An aspartate on a β-strand lay at the heart of the site on the target, a DUF3889 domain-containing protein from Bacillaceae, where it met all three CDR loops of a 119-residue nanobody. All structures and effects on binding described here were computed, and none was measured in a laboratory.

Target sequence: MSSTTFLHTAHAAPQVKPTPSYAKWSRIAIKETKKRYPMGQVTDFLYLGKAKENGDKVERFKLIVRDRGKELGVLVYVHVDPKTDTLKNIAFMETRP

Starting nanobody sequence: EVQLVESGGGLVQPGGSLRLSCAASGFTFSSYSMSWVRQAPGKGLEWIGRITEDGSASYNPSLQSLVTISRDNSKNTLYLQMNSLRAEDTATYYCARSSKLSDAGPAYWGQGTTVTVSS

Here is the predicted structure of the unmutated complex.
Amino acid sequence: MSSTTFLHTAHAAPQVKPTPSYAKWSRIAIKETKKRYPMGQVTDFLYLGKAKENGDKVERFKLIVRDRGKELGVLVYVHVDPKTDTLKNIAFMETRP
Amino acid sequence: EVQLVESGGGLVQPGGSLRLSCAASGFTFSSYSMSWVRQAPGKGLEWIGRITEDGSASYNPSLQSLVTISRDNSKNTLYLQMNSLRAEDTATYYCARSSKLSDAGPAYWGQGTTVTVSS
Repeated sequence: MSSTTFLHTAHAAPQVKPTPSYAKWSRIAIKETKKRYPMGQVTDFLYLGKAKENGDKVERFKLIVRDRGKELGVLVYVHVDPKTDTLKNIAFMETRP
Repeated sequence: EVQLVESGGGLVQPGGSLRLSCAASGFTFSSYSMSWVRQAPGKGLEWIGRITEDGSASYNPSLQSLVTISRDNSKNTLYLQMNSLRAEDTATYYCARSSKLSDAGPAYWGQGTTVTVSS
């Protein structure tokens, strides 16, 4: 096993191993989406990078929720206090799958 | 290891067209949905569209009239056709493989290819 840490001011697009910086927030996004769609199954996610909104760090994800063979896209915006790195709010928007 | 390599970017005039390619290796391409995303200078990532394993595509509504996503599973290649390009379409374009929860792995992205729309 080998781990490589990249020290650079790269784009939001992830490089390769180690654990992605968004990993904590993706787990939260998946968990909260499962609660919101209890009859659906979260099957895929895509990290859409972070943004700033009113002083918050916003980690953005697009999840696919499958329910009885039909897919739904769900944008999940995780608002984070950048000073404390703590969760402030999660917003959901349904979108195309 | 998973690799995604975008190509086909360059300078194009407003109103022009461009086709981008994404060569995939290191995984079973035909088993994954794929997406295109872009990042304009100084802006956040914008999702363009997604194509399923069997070729069904869905698009960001703000872009759907300008883009078409296709895939060729026999060549492990993802495509983005862009038409009627505008200056605001200047961006780095990335192909991305969605993470399956069953795989418990990270999302994978290419290094990007740059499109500049300028007169």

Numbering runs sequentially along each chain and follows no antibody scheme. In the starting model that aspartate, Asp44, accepted a hydrogen bond from binder Ser33, lay against binder Ser98 and formed a salt bridge with binder Arg50. In CDR3, Ser99 and Leu101 paired their backbones with target Phe45 and Thr43. The binder's framework also took part, with Leu45 against target Leu48, Trp47 against target Lys62, and Pro61 and Gln64 at target Arg96.

In trial 1, the binder carrying R50L in CDR2 was predicted to bind much less strongly than the starting design. Arg50 had formed salt bridges with target Asp44 and Glu71, rested against Ile64 and hydrogen-bonded to the backbone of Pro97. With leucine, the binder could not be placed reliably, probably because a neutral, hydrophobic side chain offers nothing to these carboxylates.

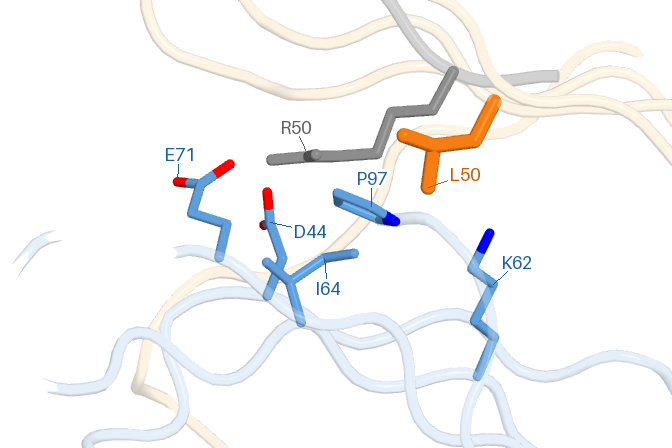
R50L is shown with target Asp44, Lys62, Ile64, Glu71 and Pro97, with the old side chain in gray, the new one in orange and target residues in blue. Only one of the repeated predictions is pictured each time, with dashes for its possible hydrogen bonds; the description keeps to bonds found in a majority of the models.

In trial 2, P106F in CDR3 was predicted to make the nanobody a better binder than the running best. Pro106 had only grazed target Pro20 and Tyr22, whereas phenylalanine lay against target Lys17 and Pro20. An aromatic ring can cover a proline ring and the aliphatic part of a lysine, so its longer reach plausibly buried more nonpolar surface. The mutation was carried forward.

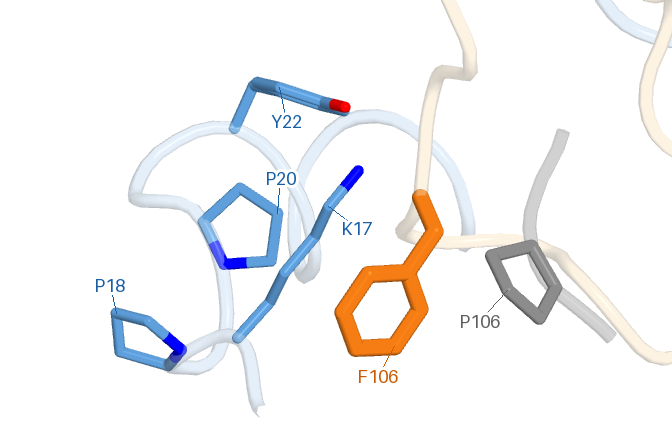
P106F is shown with target Lys17, Pro18, Pro20 and Tyr22.

In trial 3, S58G in CDR2 made for a much worse predicted binder. Ser58 had rested on target Pro97, the last residue of the chain shown, and hydrogen-bonded to its backbone. Glycine kept no consistent contact, and the binder shifted on the target. Both the missing side chain and the added backbone flexibility may have contributed.

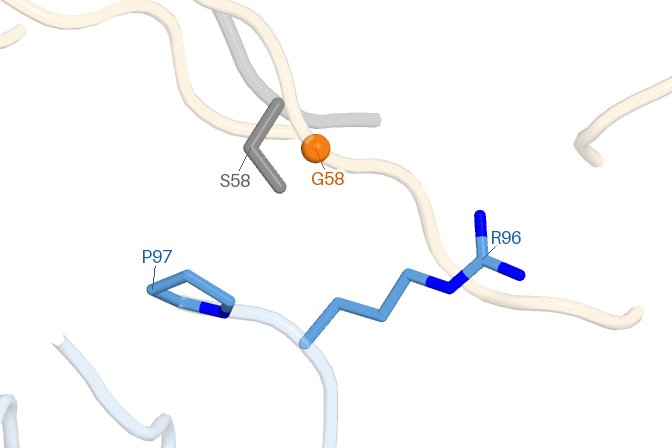
S58G is shown with target Arg96 and Pro97.

Trial 4 assessed Y59W in CDR2, and its modelled binding was weaker than that of the running best. Tyrosine and tryptophan alike only brushed target Arg96, although the binder moved when given the larger ring. The local contacts did not explain the loss.

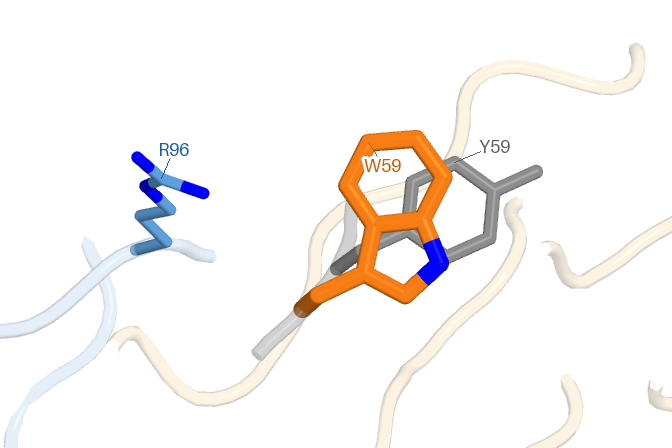
Y59W is shown beside target Arg96.

In trial 5, the binder carrying R97Q at the base of CDR3 was expected to bind less strongly. Binder Arg97 had made only marginal contact with target Leu46, and glutamine made no lasting contact. With so little lost at the interface, the arginine may have mattered mainly as a support for the loop.

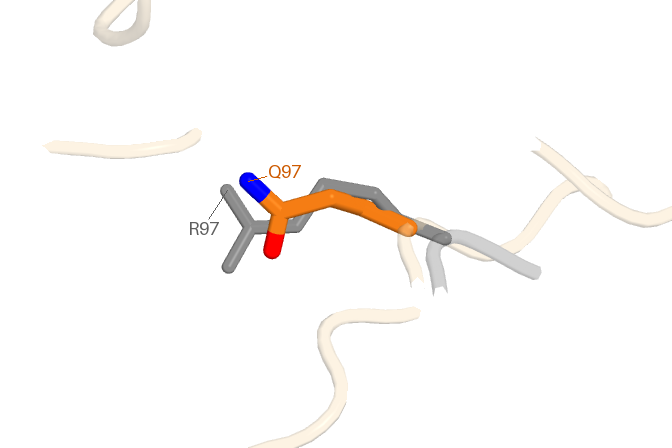
R97Q is shown with no target residue close enough to be drawn.

In trial 6, S98I in CDR3 was predicted to leave the nanobody a poorer binder. Isoleucine lay against target Asp44 as serine had, but the binder shifted and its Ser33 lost the hydrogen bond to that aspartate. The bulkier, β-branched side chain probably crowded this part of the interface.

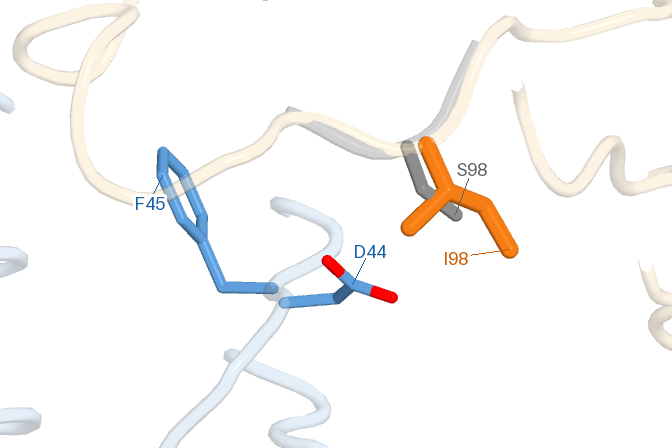
S98I is shown with target Asp44 and Phe45.

In trial 7, R97P made for a much worse binder in the prediction. The arginine's glancing contact with target Leu46 gave way to a complex with no dependable arrangement. Proline lacks a backbone amide hydrogen and restricts the chain's angles, which could have distorted the start of CDR3.

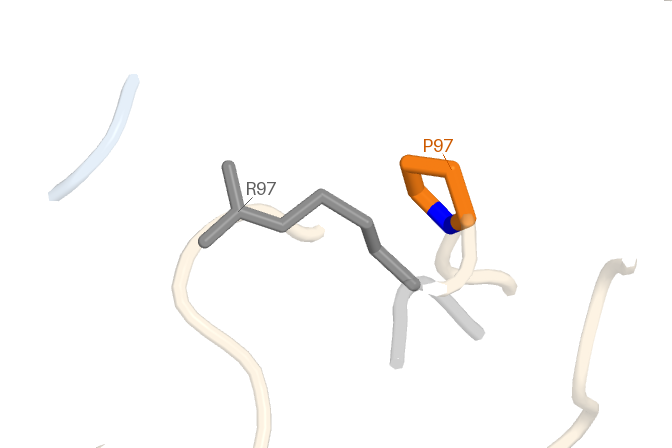
R97P is shown with no target residue within drawing range.

Trial 8 assessed R97V, whose computed binding was far weaker than that of the running best. The binder again had no reliable placement, a result out of proportion to the arginine's faint contact with target Leu46. Because glutamine had cost less than valine or proline, a long, polar side chain seemed to suit this position.

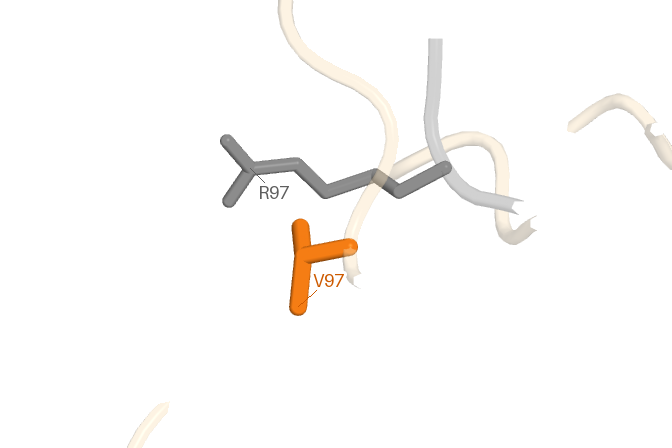
R97V is shown with no target residue near enough to appear.

In trial 9, the binder carrying S35M in CDR1 was predicted to bind much less strongly. Ser35 had scarcely reached target Leu46, whereas methionine packed against it. The binder shifted, its Ser98 gained a hydrogen bond to target Asp44, and its Ser58 no longer rested on target Pro97. The longer side chain apparently won a hydrophobic contact at the expense of the overall fit.

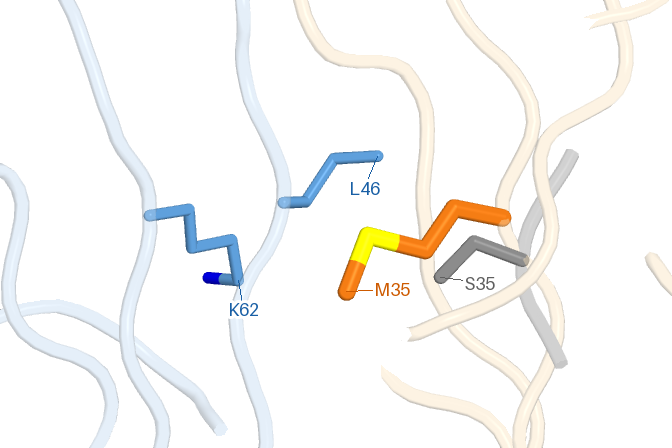
S35M is shown with target Leu46 and Lys62.

In trial 10, S99R in CDR3 was predicted to leave the nanobody a far poorer binder. Ser99 had lain against target Phe45 and shared a main-chain hydrogen bond with it, while the arginine variant gave no trustworthy complex. Backbone pairing draws two chains close together, which probably left little room for a long, charged side chain.

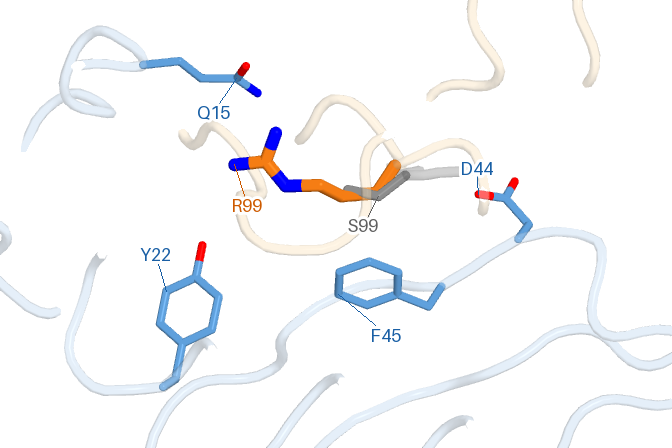
S99R is shown with target Gln15, Tyr22, Asp44 and Phe45.

In trial 11, R50S made for a much worse modelled binder. In the running best, Arg50 bridged target Asp44 and Glu71 and lay against Ile64 and Pro97. With serine, the binder's position was uncertain, suggesting that a small polar group could not replace the arginine's charge and reach.

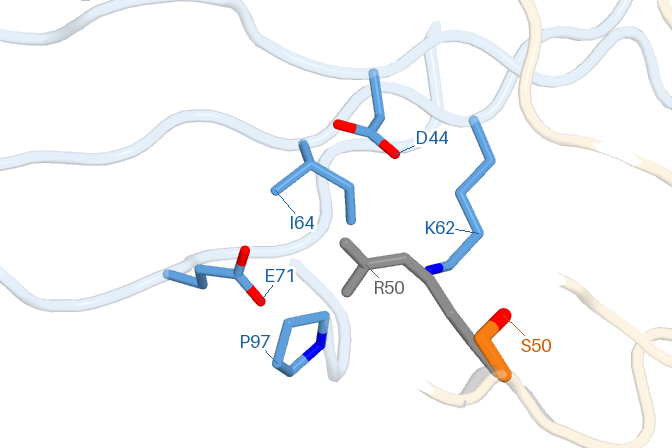
R50S is laid onto the earlier design's pose, with target Asp44, Ile64, Glu71 and Pro97.

Trial 12 assessed S58L, and its predicted binding was far weaker than that of the running best. Leucine has no hydroxyl to reproduce the serine's hydrogen bond to the backbone of target Pro97, and no convincing complex emerged. Together with the glycine result, this pointed to a preference for a small polar side chain.

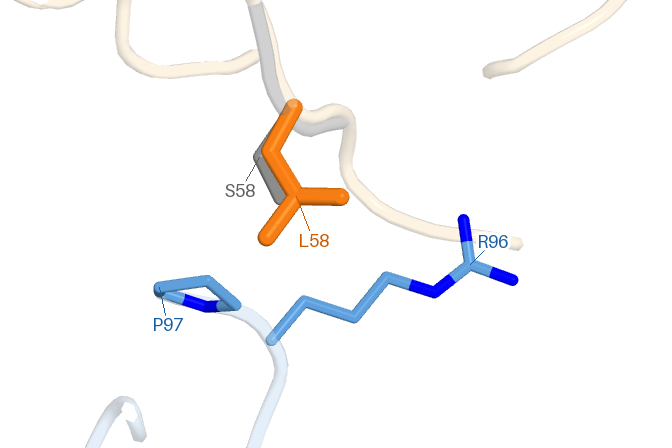
S58L is laid onto the earlier design's pose, with target Arg96 and Pro97.

In trial 13, the binder carrying S99I was expected to bind much less strongly. A hydrophobic residue might have seemed a good partner for target Phe45, but the variant could not be positioned with confidence. Branching next to the main chain may have obstructed the backbone pairing that serine allowed.

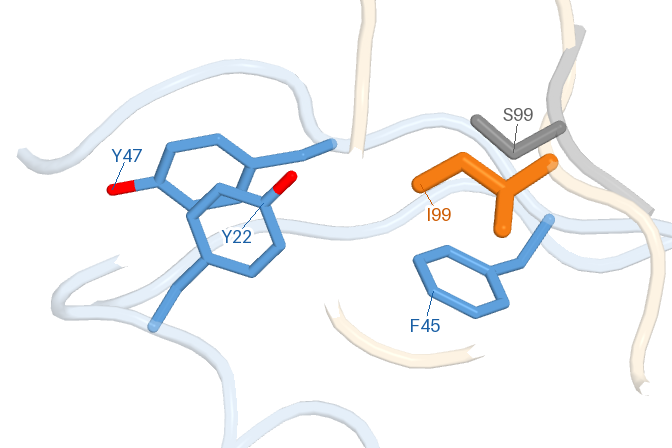
S99I is shown with target Tyr22, Phe45 and Tyr47.

In trial 14, R50L, now in the design containing Phe106, was again predicted to give a far poorer binder. Without the arginine's salt bridges to target Asp44 and Glu71, the model found no reliable binding mode. The extra packing in CDR3 evidently did not compensate.

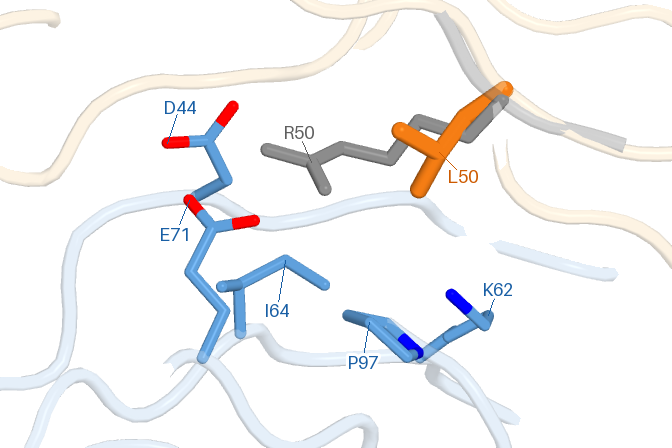
R50L is laid onto the earlier design's pose, with target Asp44, Ile64, Glu71 and Pro97.

In trial 15, S99W made for a much worse predicted binder. The serine's close fit to target Phe45 was replaced by an uncertain complex. Charged, aliphatic and aromatic replacements had all fared similarly, so their greater size was the likeliest common cause.

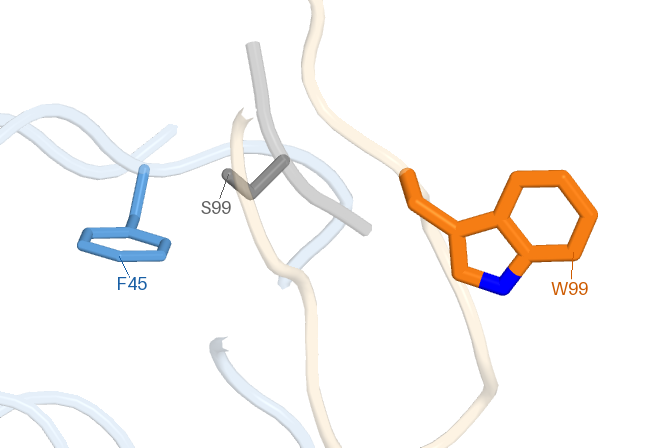
S99W is shown beside target Phe45.

Trial 16 assessed R50I, whose modelled binding was far weaker than that of the running best. Isoleucine could in principle pack against target Ile64, as arginine had, but it cannot pair with Asp44 or Glu71, and the binder found no secure position. As with leucine and serine, the loss of a long, positive side chain was the probable reason.

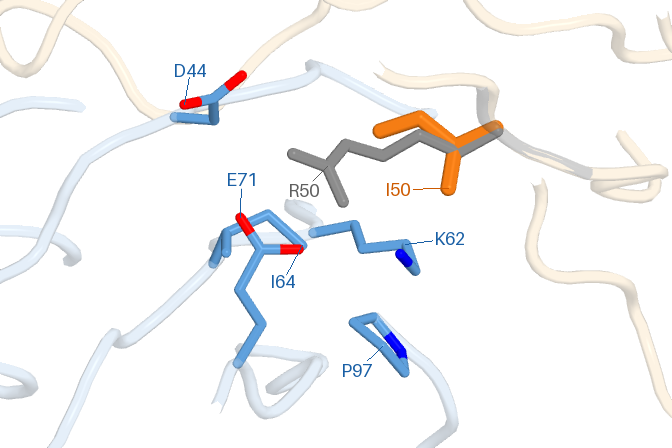
R50I is laid onto the earlier design's pose, with target Asp44, Ile64, Glu71 and Pro97.

In trial 17, the binder carrying G105N in CDR3 was predicted to bind much less strongly. Gly105 had skimmed target Pro20, Phe45 and the helical residues Tyr22, Ala23 and Ser26, whereas the asparagine variant had no dependable placement. There may have been no space for a side chain beside the helix, or the loop may have needed backbone angles that favor glycine.

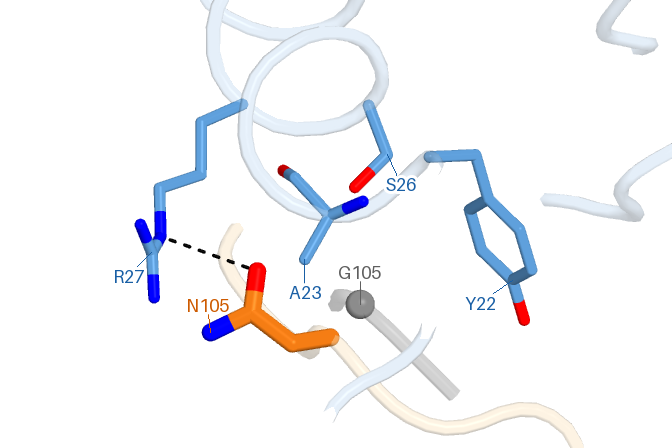
G105N is shown with target Tyr22, Ala23, Ser26 and Arg27.

In trial 18, T52Y in CDR2 was predicted to leave the nanobody a far poorer binder. Thr52 had only lightly touched target Glu71, and with tyrosine the complex could not be modelled reliably. That contact did not explain so large a loss, although the ring may have disturbed the salt bridge between Glu71 and binder Arg50.

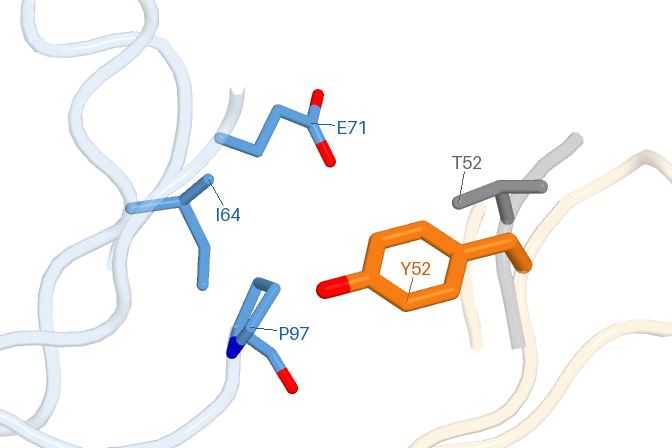
T52Y is shown with target Ile64, Glu71 and Pro97.

In trial 19, S98A made for a much better predicted binder. Alanine lay against target Asp44 just as serine had. Elsewhere in CDR3, Ala107 gained packing against target Tyr22, and Leu101 lost its contact with target Val42. Since isoleucine had been unfavorable here, a methyl group may have been small enough to fit while letting the loop settle differently, though the contacts did not fully explain the size of the gain. The mutation was kept.

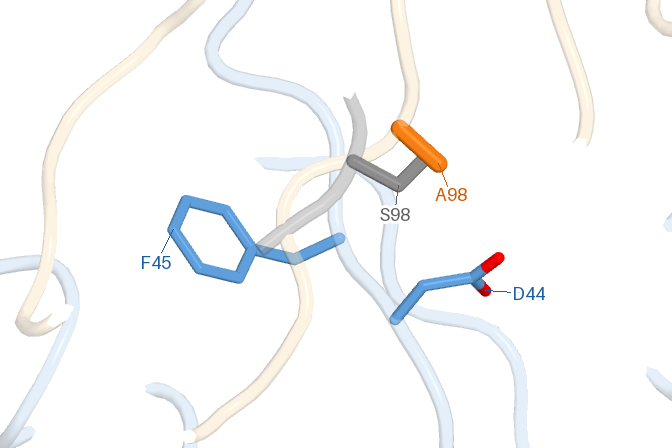
S98A is shown with target Asp44 and Phe45.

The best design overall combined P106F with S98A and was predicted to bind far better than the starting nanobody.

Final sequence: EVQLVESGGGLVQPGGSLRLSCAASGFTFSSYSMSWVRQAPGKGLEWIGRITEDGSASYNPSLQSLVTISRDNSKNTLYLQMNSLRAEDTATYYCARASKLSDAGFAYWGQGTTVTVSS

Its interface was modelled with confidence. Binder Arg50, Ser33 and Ala98 surrounded target Asp44, binder Ser99 remained paired with target Phe45, and the framework contacts with target Leu48, Arg60, Lys62 and Arg96 persisted. Binder Ser58 still rested on target Pro97, though without its earlier hydrogen bond. Along CDR3, Leu101 lay against target Ile30, the backbone of Ala104 bonded to target Arg27, Phe106 covered target Thr19 and Pro20, and Ala107 met target Tyr22 and Tyr47.

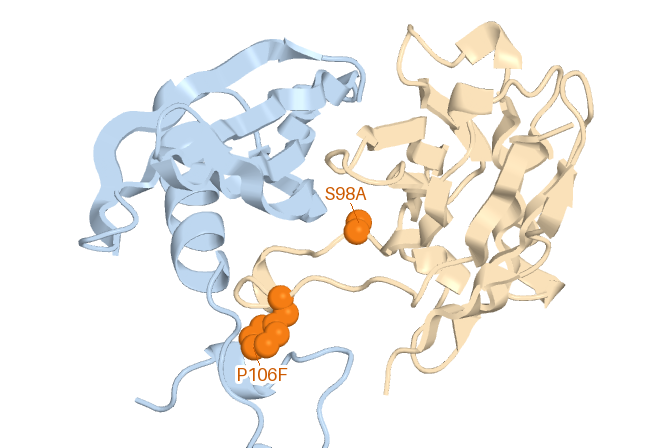
The whole final complex is shown with the target in pale blue, the binder in pale orange and the side chains that differ from the start as orange spheres.

For this target, the predictions favored a binder with arginine at position 50 to pair with the acidic Asp44 and Glu71, and small residues where it approached the target most closely: alanine at 98 and serine at 35 and 99 along the strand, serine at 58 beside the chain end, and glycine at 105 beside the helix. They also favored keeping binder Arg97, Thr52 and Tyr59, despite their slight side-chain contacts. Added bulk helped only at binder position 106, where an aromatic ring reached the target loop around Pro20. The changes to avoid were removing the charge at 50, removing or enlarging the side chain at 58, replacing the arginine at the base of CDR3, and putting larger side chains at 35, 52, 59, 98, 99 or 105.